User: The target is a ricin B lectin domain-containing protein from Actinomycetes: MVTATVGTGLASAPATAAAPSAETPSGFVAEPADVTAQSVQLRNRATHRCLEQSYGGATGHVFTAPCHGGTSQTWTWVGGGDFKSLRNLWSQECLDGTSATGRVYTLSCNNGGYQWWKMYANGQIGQYQSGHKLDSNWEGSVYLSPGNTGDYQKWF

The starting nanobody, numbered sequentially, is: QVQLQESGGGLVQAGSSLRLACAATGSSISDLVMGWYRQAPGKQRGMVAIILIRGITVYADSVKGRFTISRDNAKNTVYLQMNSLKPEDTATYYCHAELYPRGGIPRSPDIYWGQGTQVTVSS

The predicted pose of the binder on its target:
């Protein structure tokens, strides 16, 4: 992650929480111009938890958890269009979702519309294929929902 | 419990090279994401270089082409070769490790840090 606006001077050592990001100079223009070099944490505006991937069964498990600055919470916007893939640094897999069930997970990157996402000015992250928005809750679940006005569908 | 010990820091002139080493105990580095972060006075700790379990490397833009991360599984040690050093590379360099449990309920990794080694680059 290029140092983040909301960076807190963190270390993940026991005395201080995870190391993130407060170095900002080149990193705090939060726009999606060139995502091939851009790595970010995605924090939920309502819960302040970070989007994260871990191991799963046939697909990668996606959830939110307290932000720790590690590679499992680091996502890279990939591609040159308005909608881009979100690739997890740790797994190198891409964020994917099935709007019919609302499930969100990761899979091998396939450059398809189920793996294309756009972050809007209001903070929502929408999936190309469905138009639904990435959503979360205090339990850490991540899912796709129709757009609404709540902060649980907004990220920063 | 993973423990990390850095070595190899020092005071050098601009244009010089240094090689940092991070020896790990408590886990094989073949099971860890390993990397280097650095922190200069008054700044937040920032990523310098990461090597993933499968060997993929990622570098901060400011060090690409000058720094190389590598690992030696037999010595359980990760290295940072720093070439063409500049005064702006002056910082405390911290070894970083991430342990991802497999199986069971999916969860966040355990994060570990070394104590840091000072690199000072004079002009």
């Amino acid at each position: 992650m290029v140092t983040a606006t909301v960076g807190t001077g963190l270390a993940s050592a026991p005395a201080t929480a995870a190391a993130p990001s407060a170095e900002t100079p080149s990193g705090f223009v939060a726009e999606p111009a060139d995502v091939t070099a851009q790595s970010v944490q995605l924090r939920n505006r309502a819960t302040h938890r970070c989007l994260e991937q871990s191991y799963g069964g046939a697909t990668g498990h996606v959830f939110t958890a307290p932000c720790h600055g590690g590679t499992s919470q680091t996502w890279t916007w990939v591609g040159g269009g308005d909608f881009k893939s979100l690739r997890n640094l740790w797994s190198q897999e891409c964020l994917d979702g099935t709007s019919a069930t609302g499930r969100v997970y990761t899979l091998s990157c396939n450059n398809g519309g189920y793996q294309w996402w756009k972050m809007y000015a209001n903070g929502q992250i929408g999936q190309y294929q469905s138009g639904h928005k990435l959503d979360s809750n205090w339990e850490g679940s991540v899912y796709l929902s129709p757009g609404n006005t709540g902060d649980y569908q907004k990220w920063f | 419990q993973v423990q990390l010990q850095e070595s190899g820091g020092g005071l050098v002139q601009a244009g010089s090279s240094l090689r940092l080493a991070c020896a790990a105990t408590g886990s094989s580095i073949s099971d860890l994401v390993m990397g280097w972060y650095r922190q200069a006075p008054g700044k937040q700790r920032g990523m310098v270089a990461i090597i993933l379990i499968r060997g993929i490397t990622v570098y901060a833009d400011s060090v690409k082409g000058r720094f190389t991360i590598s690992r030696d599984n037999a010595k359980n040690t990760v290295y940072l070769q720093m070439n063409s050093l500049k005064p702006e590379d002056t910082a405390t360099y911290y070894c970083h490790a991430e342990l991802y449990p497999r199986g069971g309920i999916p969860r966040s990794p355990d994060i570990y840090w070394g104590q840091g080694t000072q690199v000072t680059v004079s002009s």

All structures and binding effects here are computed predictions, not measurements.

Is the S108F design a stronger binder?

Model: No, it is predicted to be far weaker. Binder Ser108, in CDR3, hydrogen-bonds to target Glu52. Phenylalanine has no hydroxyl for that bond and is probably too bulky, and no reliable binding arrangement emerges. The starting design remains the reference.

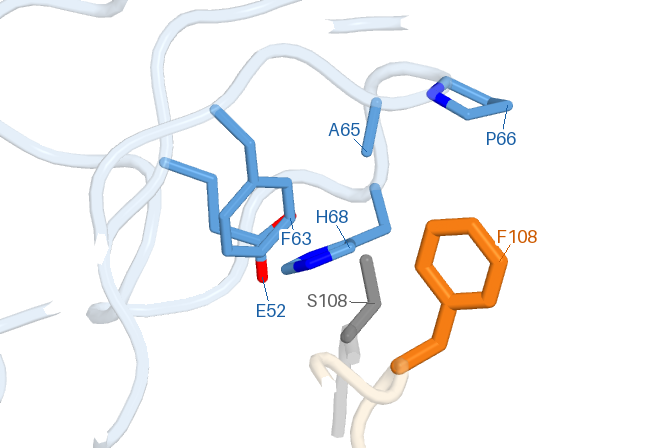
S108F near target Glu52, Phe63 and His68, with the old side chain gray, the new one orange and target residues blue. Here and below, any dashes link polar atoms that lie close in one sampled model; only those that persist from model to model count as bonds in the text.

User: If the binder carried I56L, would binding get stronger?

Model: No, predicted binding stays about the same. Either hydrophobic side chain at this CDR2 position rests against target Gln92, although the binder shifts and its Leu52 loses contact with that residue. Ile56 stays.

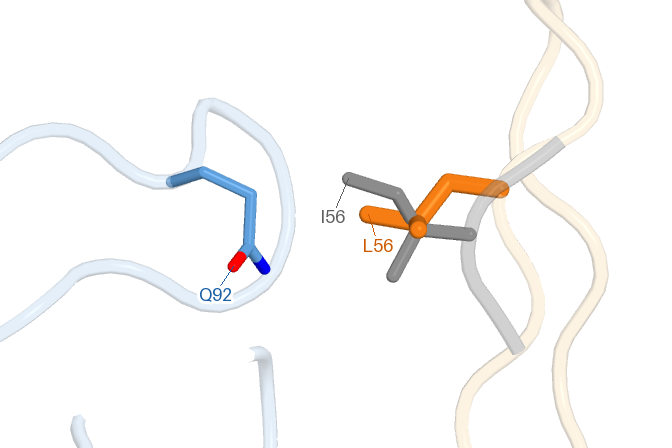
I56L beside target Gln92.

User: What is the net effect of R54Q with E98L?

Model: A large predicted loss. Binder Arg54 hydrogen-bonds to the backbone of target Ser91, while binder Glu98 lies against target Gly70 and Thr71, bonding to the threonine's side chain and backbone. The mutant has no dependable placement. Leucine's inability to form those bonds is a plausible cause, but neither mutation is tested alone.

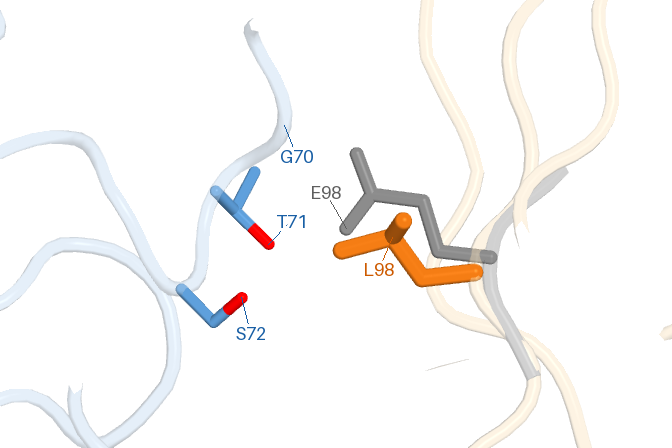
E98L beside target Gly70, Thr71 and Ser72.

User: Is R54K with R102P better, worse or a tie?

Model: A predicted tie, so neither is kept. Lys54 gives up the bond to target Ser91, and binder position 102 has no lasting contact before or after. As the binder shifts, its Leu52 leaves target Gln92 and its framework Arg38 gains a salt bridge to target Asp34, which may compensate.

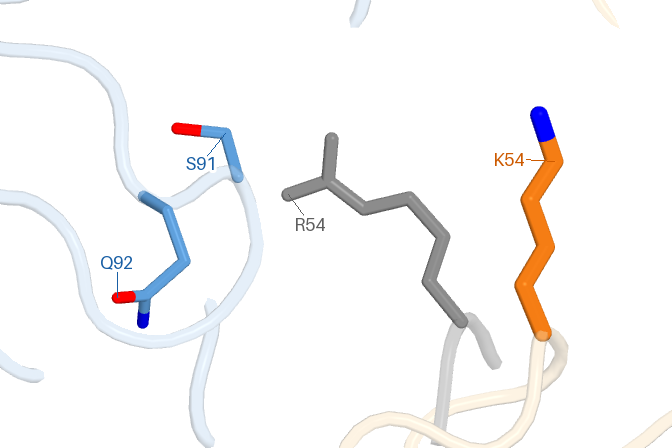
R54K near target Ser91 and Gln92.

User: Should Y100L with R107I go into affinity maturation?

Model: No, the pair is predicted to undermine binding severely. Binder Tyr100 hydrogen-bonds to target Thr71 and the Ser72 backbone, and nestles against Ser72 and Trp90. In a shifted pose, Leu100 meets only target Tyr55. Ile107 also loses the arginine's faint contact with target Ser54 and Phe63. Losing tyrosine's ring and hydroxyl may matter more, though the effects are not separated.

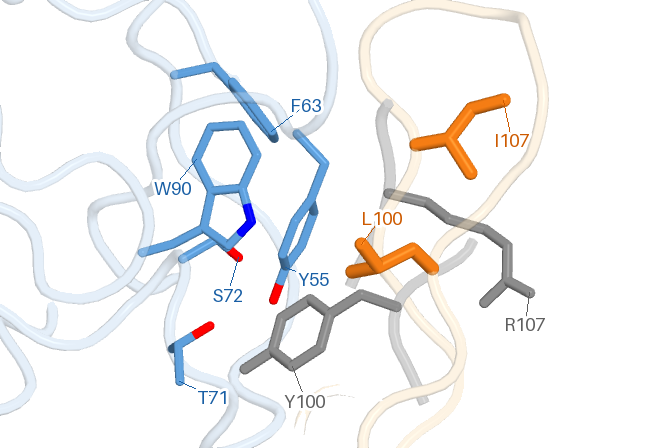
Y100L and R107I with target Tyr55, Phe63, Thr71, Ser72 and Trp90.

User: How does I53P with I105R bind compared with the reference?

Model: More tightly in the prediction, and it becomes the new reference. Neither position touches the target consistently, before or after. The binder moves so that its Tyr100 gains target Tyr55, its Leu52 leaves target Gln92, and its Asp61 nears the like-charged target Asp34. These mixed changes do not clearly explain the gain.

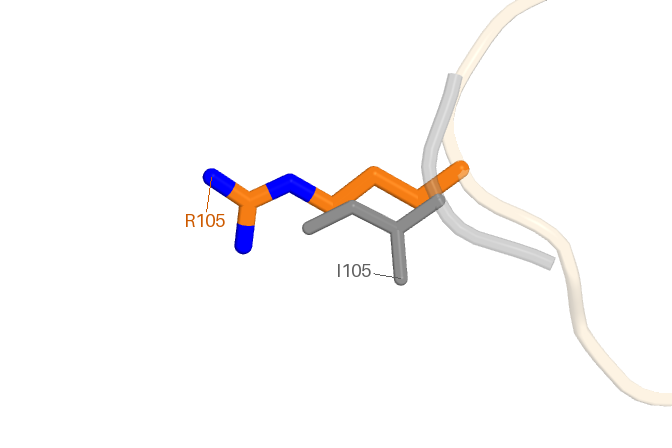
I105R, with no target residue close enough to draw.

User: Does adding V33L make a stronger binder?

Model: No, it is modelled as weaker. Binder Val33, in CDR1, only grazes target Thr71 and Trp90. Leucine contacts both more fully, but binder Tyr100 loses a hydrogen bond to target Ser72, suggesting that the extra bulk disturbs the tyrosine.

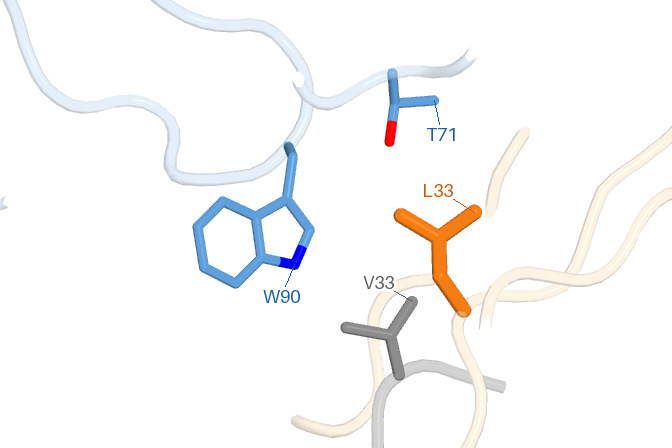
V33L beside target Thr71 and Trp90.

User: Would I111N strengthen binding?

Model: No, binding is expected to weaken sharply. Binder Ile111 leans on target His68, and with asparagine the complex has no convincing arrangement. A small polar amide probably covers the histidine ring less well than a hydrophobic side chain.

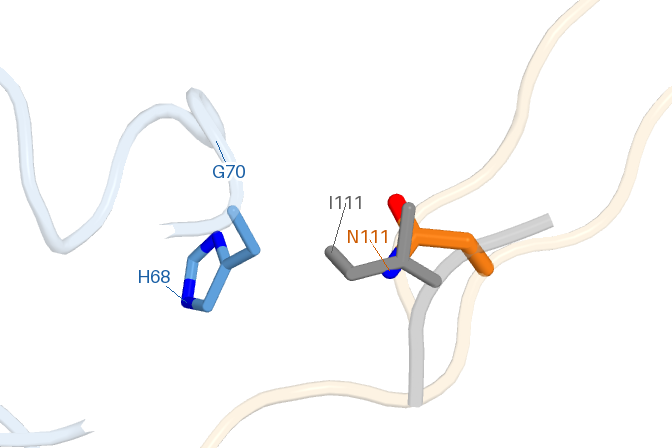
I111N near target His68 and Gly70.

User: What is the net effect of L52R with I111R?

Model: A large loss in computed binding. Binder Leu52 lightly brushes target Leu89, Trp90 and Gln92, while binder Ile111 sits against target His68. With two long, charged arginines, no trustworthy pose emerges. This fits a hydrophobic preference at 111, although L52R may contribute.

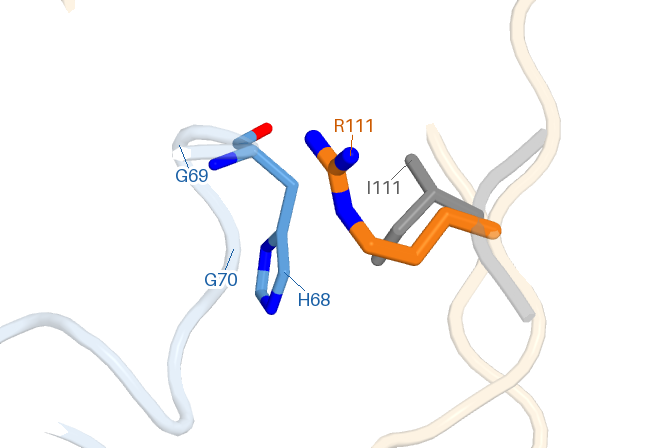
I111R laid onto the earlier design's pose, near target His68, Gly69 and Gly70.

User: How would you tag P109R: better, worse or tie?

Model: Worse, by a wide predicted margin. Binder Pro109 also rests on target His68, and the arginine design cannot be placed with confidence. Proline's compact ring likely provides both a packing surface and a restrained backbone.

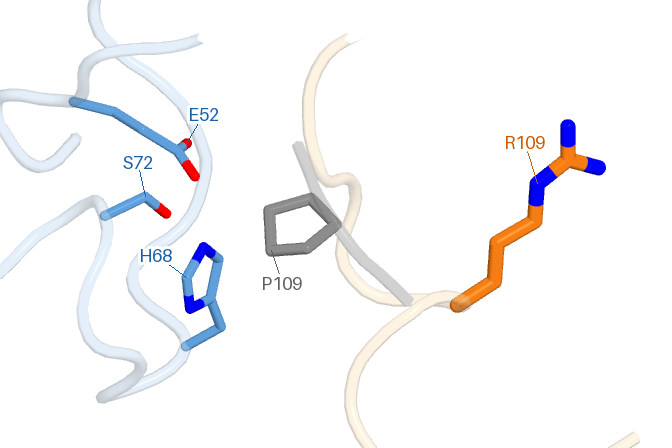
P109R laid onto the earlier design's pose, near target Glu52, His68 and Ser72.

User: Does Y100W with S108K belong in a maturation round?

Model: No, predicted binding falls steeply, and the binder sits differently. Its Trp100 still touches target Ser72 and Trp90, but loses Tyr55 and the hydrogen bonds to Thr71 and Ser72. Binder Lys108 merely skims target His68 and, despite its positive charge, does not replace serine's bond to target Glu52. Both original hydroxyls may be hard to substitute.

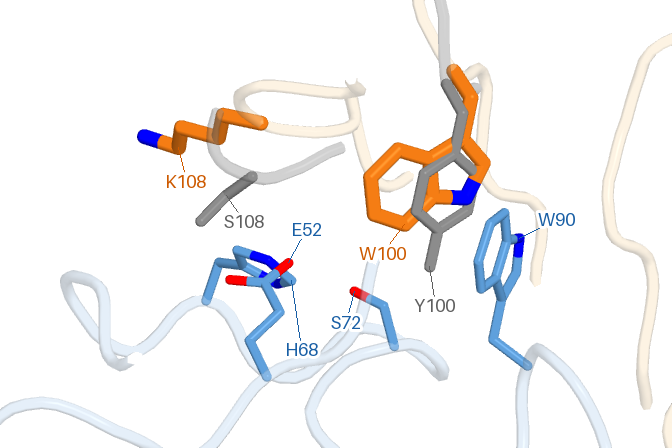
Y100W and S108K with target Glu52, His68, Ser72 and Trp90, the old binder laid onto the new pose.

User: How does R107M with P109H compare with the reference?

Model: It is predicted to bind far more weakly, in a different pose. Binder position 107 trades marginal contact with target Ser54 and Phe63 for marginal contact with His68. Binder His109 loses proline's packing against that histidine. As P109R alone is damaging, losing the proline is a likely contributor.

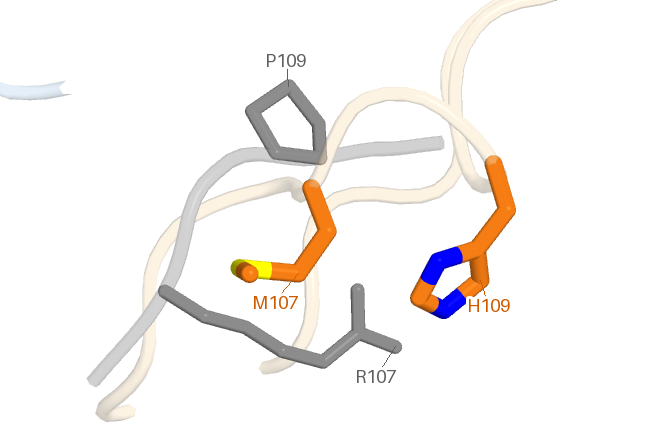
R107M and P109H, the old binder laid onto the new pose, with no target residue close enough to draw.

User: Is the R102L design a stronger binder?

Model: No, it is computed to be weaker. In this reference, binder Arg102 lies against target Tyr55, whereas leucine makes no persistent contact. Arginine's reach and flat, charged tip may suit the aromatic ring.

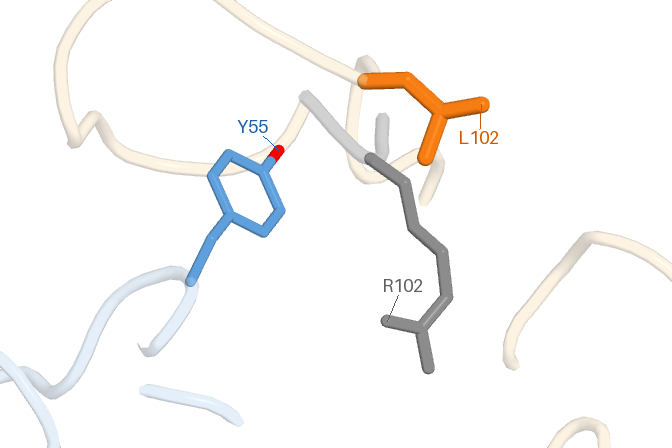
R102L beside target Tyr55.

User: Would binding get stronger with R102S?

Model: No, it is predicted to weaken. Serine also loses target Tyr55, as does binder Tyr100 when the pose shifts. Arg102 seems useful once it reaches that ring, which it does not steadily do in the starting design, where the pair containing R102P ties.

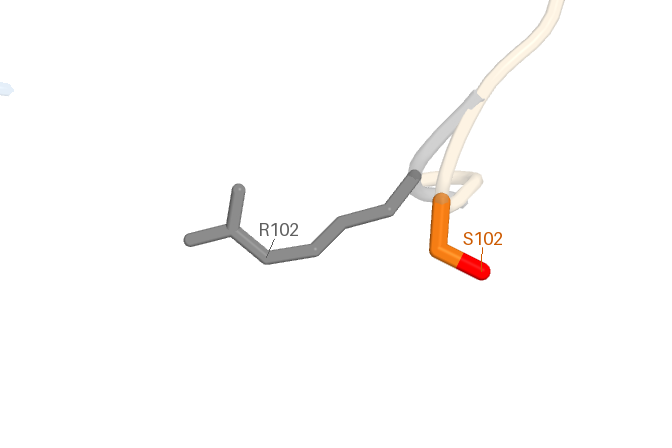
R102S, the old binder laid onto the new pose, with no target residue close enough to draw.

User: What is the net effect of P106G?

Model: A predicted gain, making this the new reference. Binder Pro106 rests against target His61, while glycine instead forms a backbone hydrogen bond to target Ser54. The binder shifts, its Arg105 now touching and hydrogen-bonding to target His61, and its Asp61 is no longer close to target Asp34. Removing proline frees a backbone NH and adds flexibility, which may let CDR3 settle better.

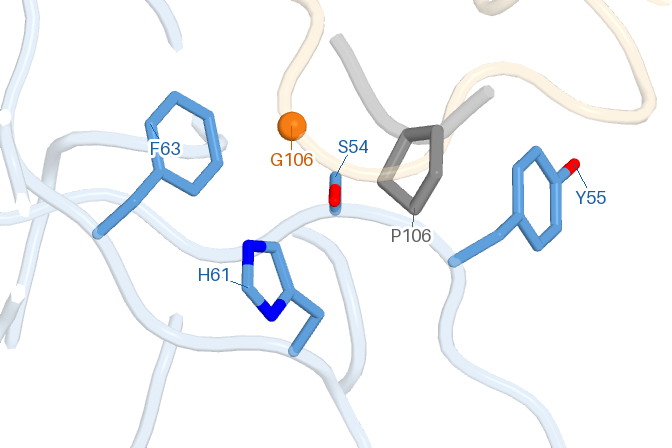
P106G with target Ser54, Tyr55, His61 and Phe63.

User: Better, worse or tie for R105Y with G106P?

Model: Much worse, by prediction. Binder Tyr105 loses arginine's hold on target His61. In the shifted pose, binder Pro106 touches target Tyr55, Gly56 and His61 but lacks the bond to Ser54. Undoing P106G plausibly explains part of the loss, and tyrosine's share is not isolated.

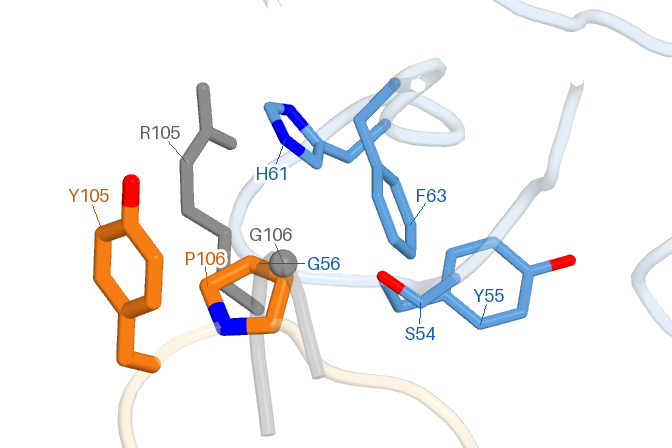
R105Y and G106P with target Ser54, Tyr55, Gly56 and His61.

User: Should L52M with G104F go forward?

Model: No, the pair is expected to reduce binding. Binder Leu52 contacts target Gln92 in this reference, whereas methionine meets Trp90 instead. Binder Gly104 grazes target Ser54, and phenylalanine adds only a glancing contact with Tyr55. Either the altered packing or the loss of glycine's flexibility could be responsible.

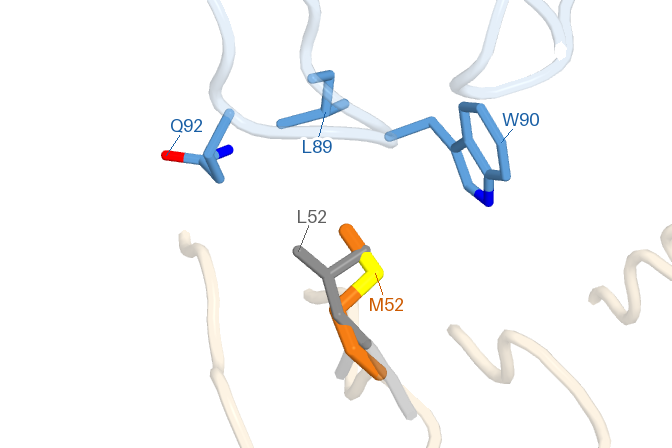
L52M near target Leu89, Trp90 and Gln92.

User: Which design is best overall, and what does this target want from a binder?

Model: The design carrying I53P, I105R and P106G, predicted to bind far better than the start: QVQLQESGGGLVQAGSSLRLACAATGSSISDLVMGWYRQAPGKQRGMVAIILPRGITVYADSVKGRFTISRDNAKNTVYLQMNSLKPEDTATYYCHAELYPRGGRGRSPDIYWGQGTQVTVSS

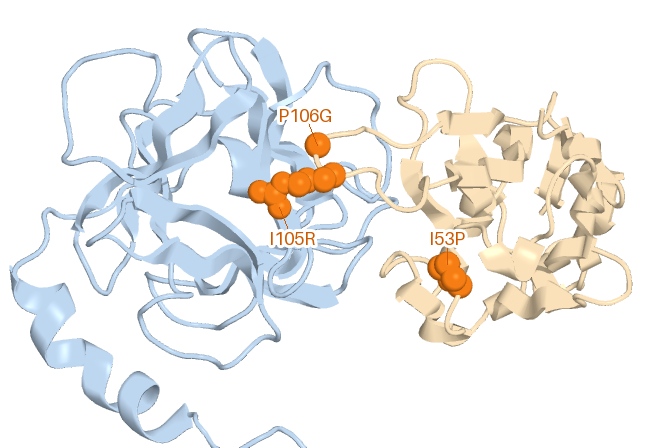
The final complex, with the target pale blue, the binder pale orange and side chains that differ from the start as orange spheres.

The predictions favor an interface carried mainly by CDR3, with well-placed hydrogen-bonding groups. These are binder Glu98 at target Thr71, the ring and hydroxyl of binder Tyr100 among target Tyr55, Thr71, Ser72 and Trp90, and the small binder Ser108 at target Glu52. They also favor nonpolar Pro109 and Ile111 against target His68, arginines at 102 and 105 for target Tyr55 and His61, and a flexible Gly106 whose backbone reaches target Ser54.

In CDR2, hydrophobic Ile50, Leu52 and Val58 cover target Thr71, Gln92 and Leu89 respectively. Framework Arg38, Ala60 and Ser62 meet target Asp34. Of these supporting positions, only 52 is tested, and never alone.

The predictions argue against extra bulk at binder positions 33 and 108, polar or charged residues at 111, shorter side chains at 102, and replacing Pro109. Paired mutations that remove the hydrogen bonds of Glu98, Tyr100 or Arg105 also fare poorly.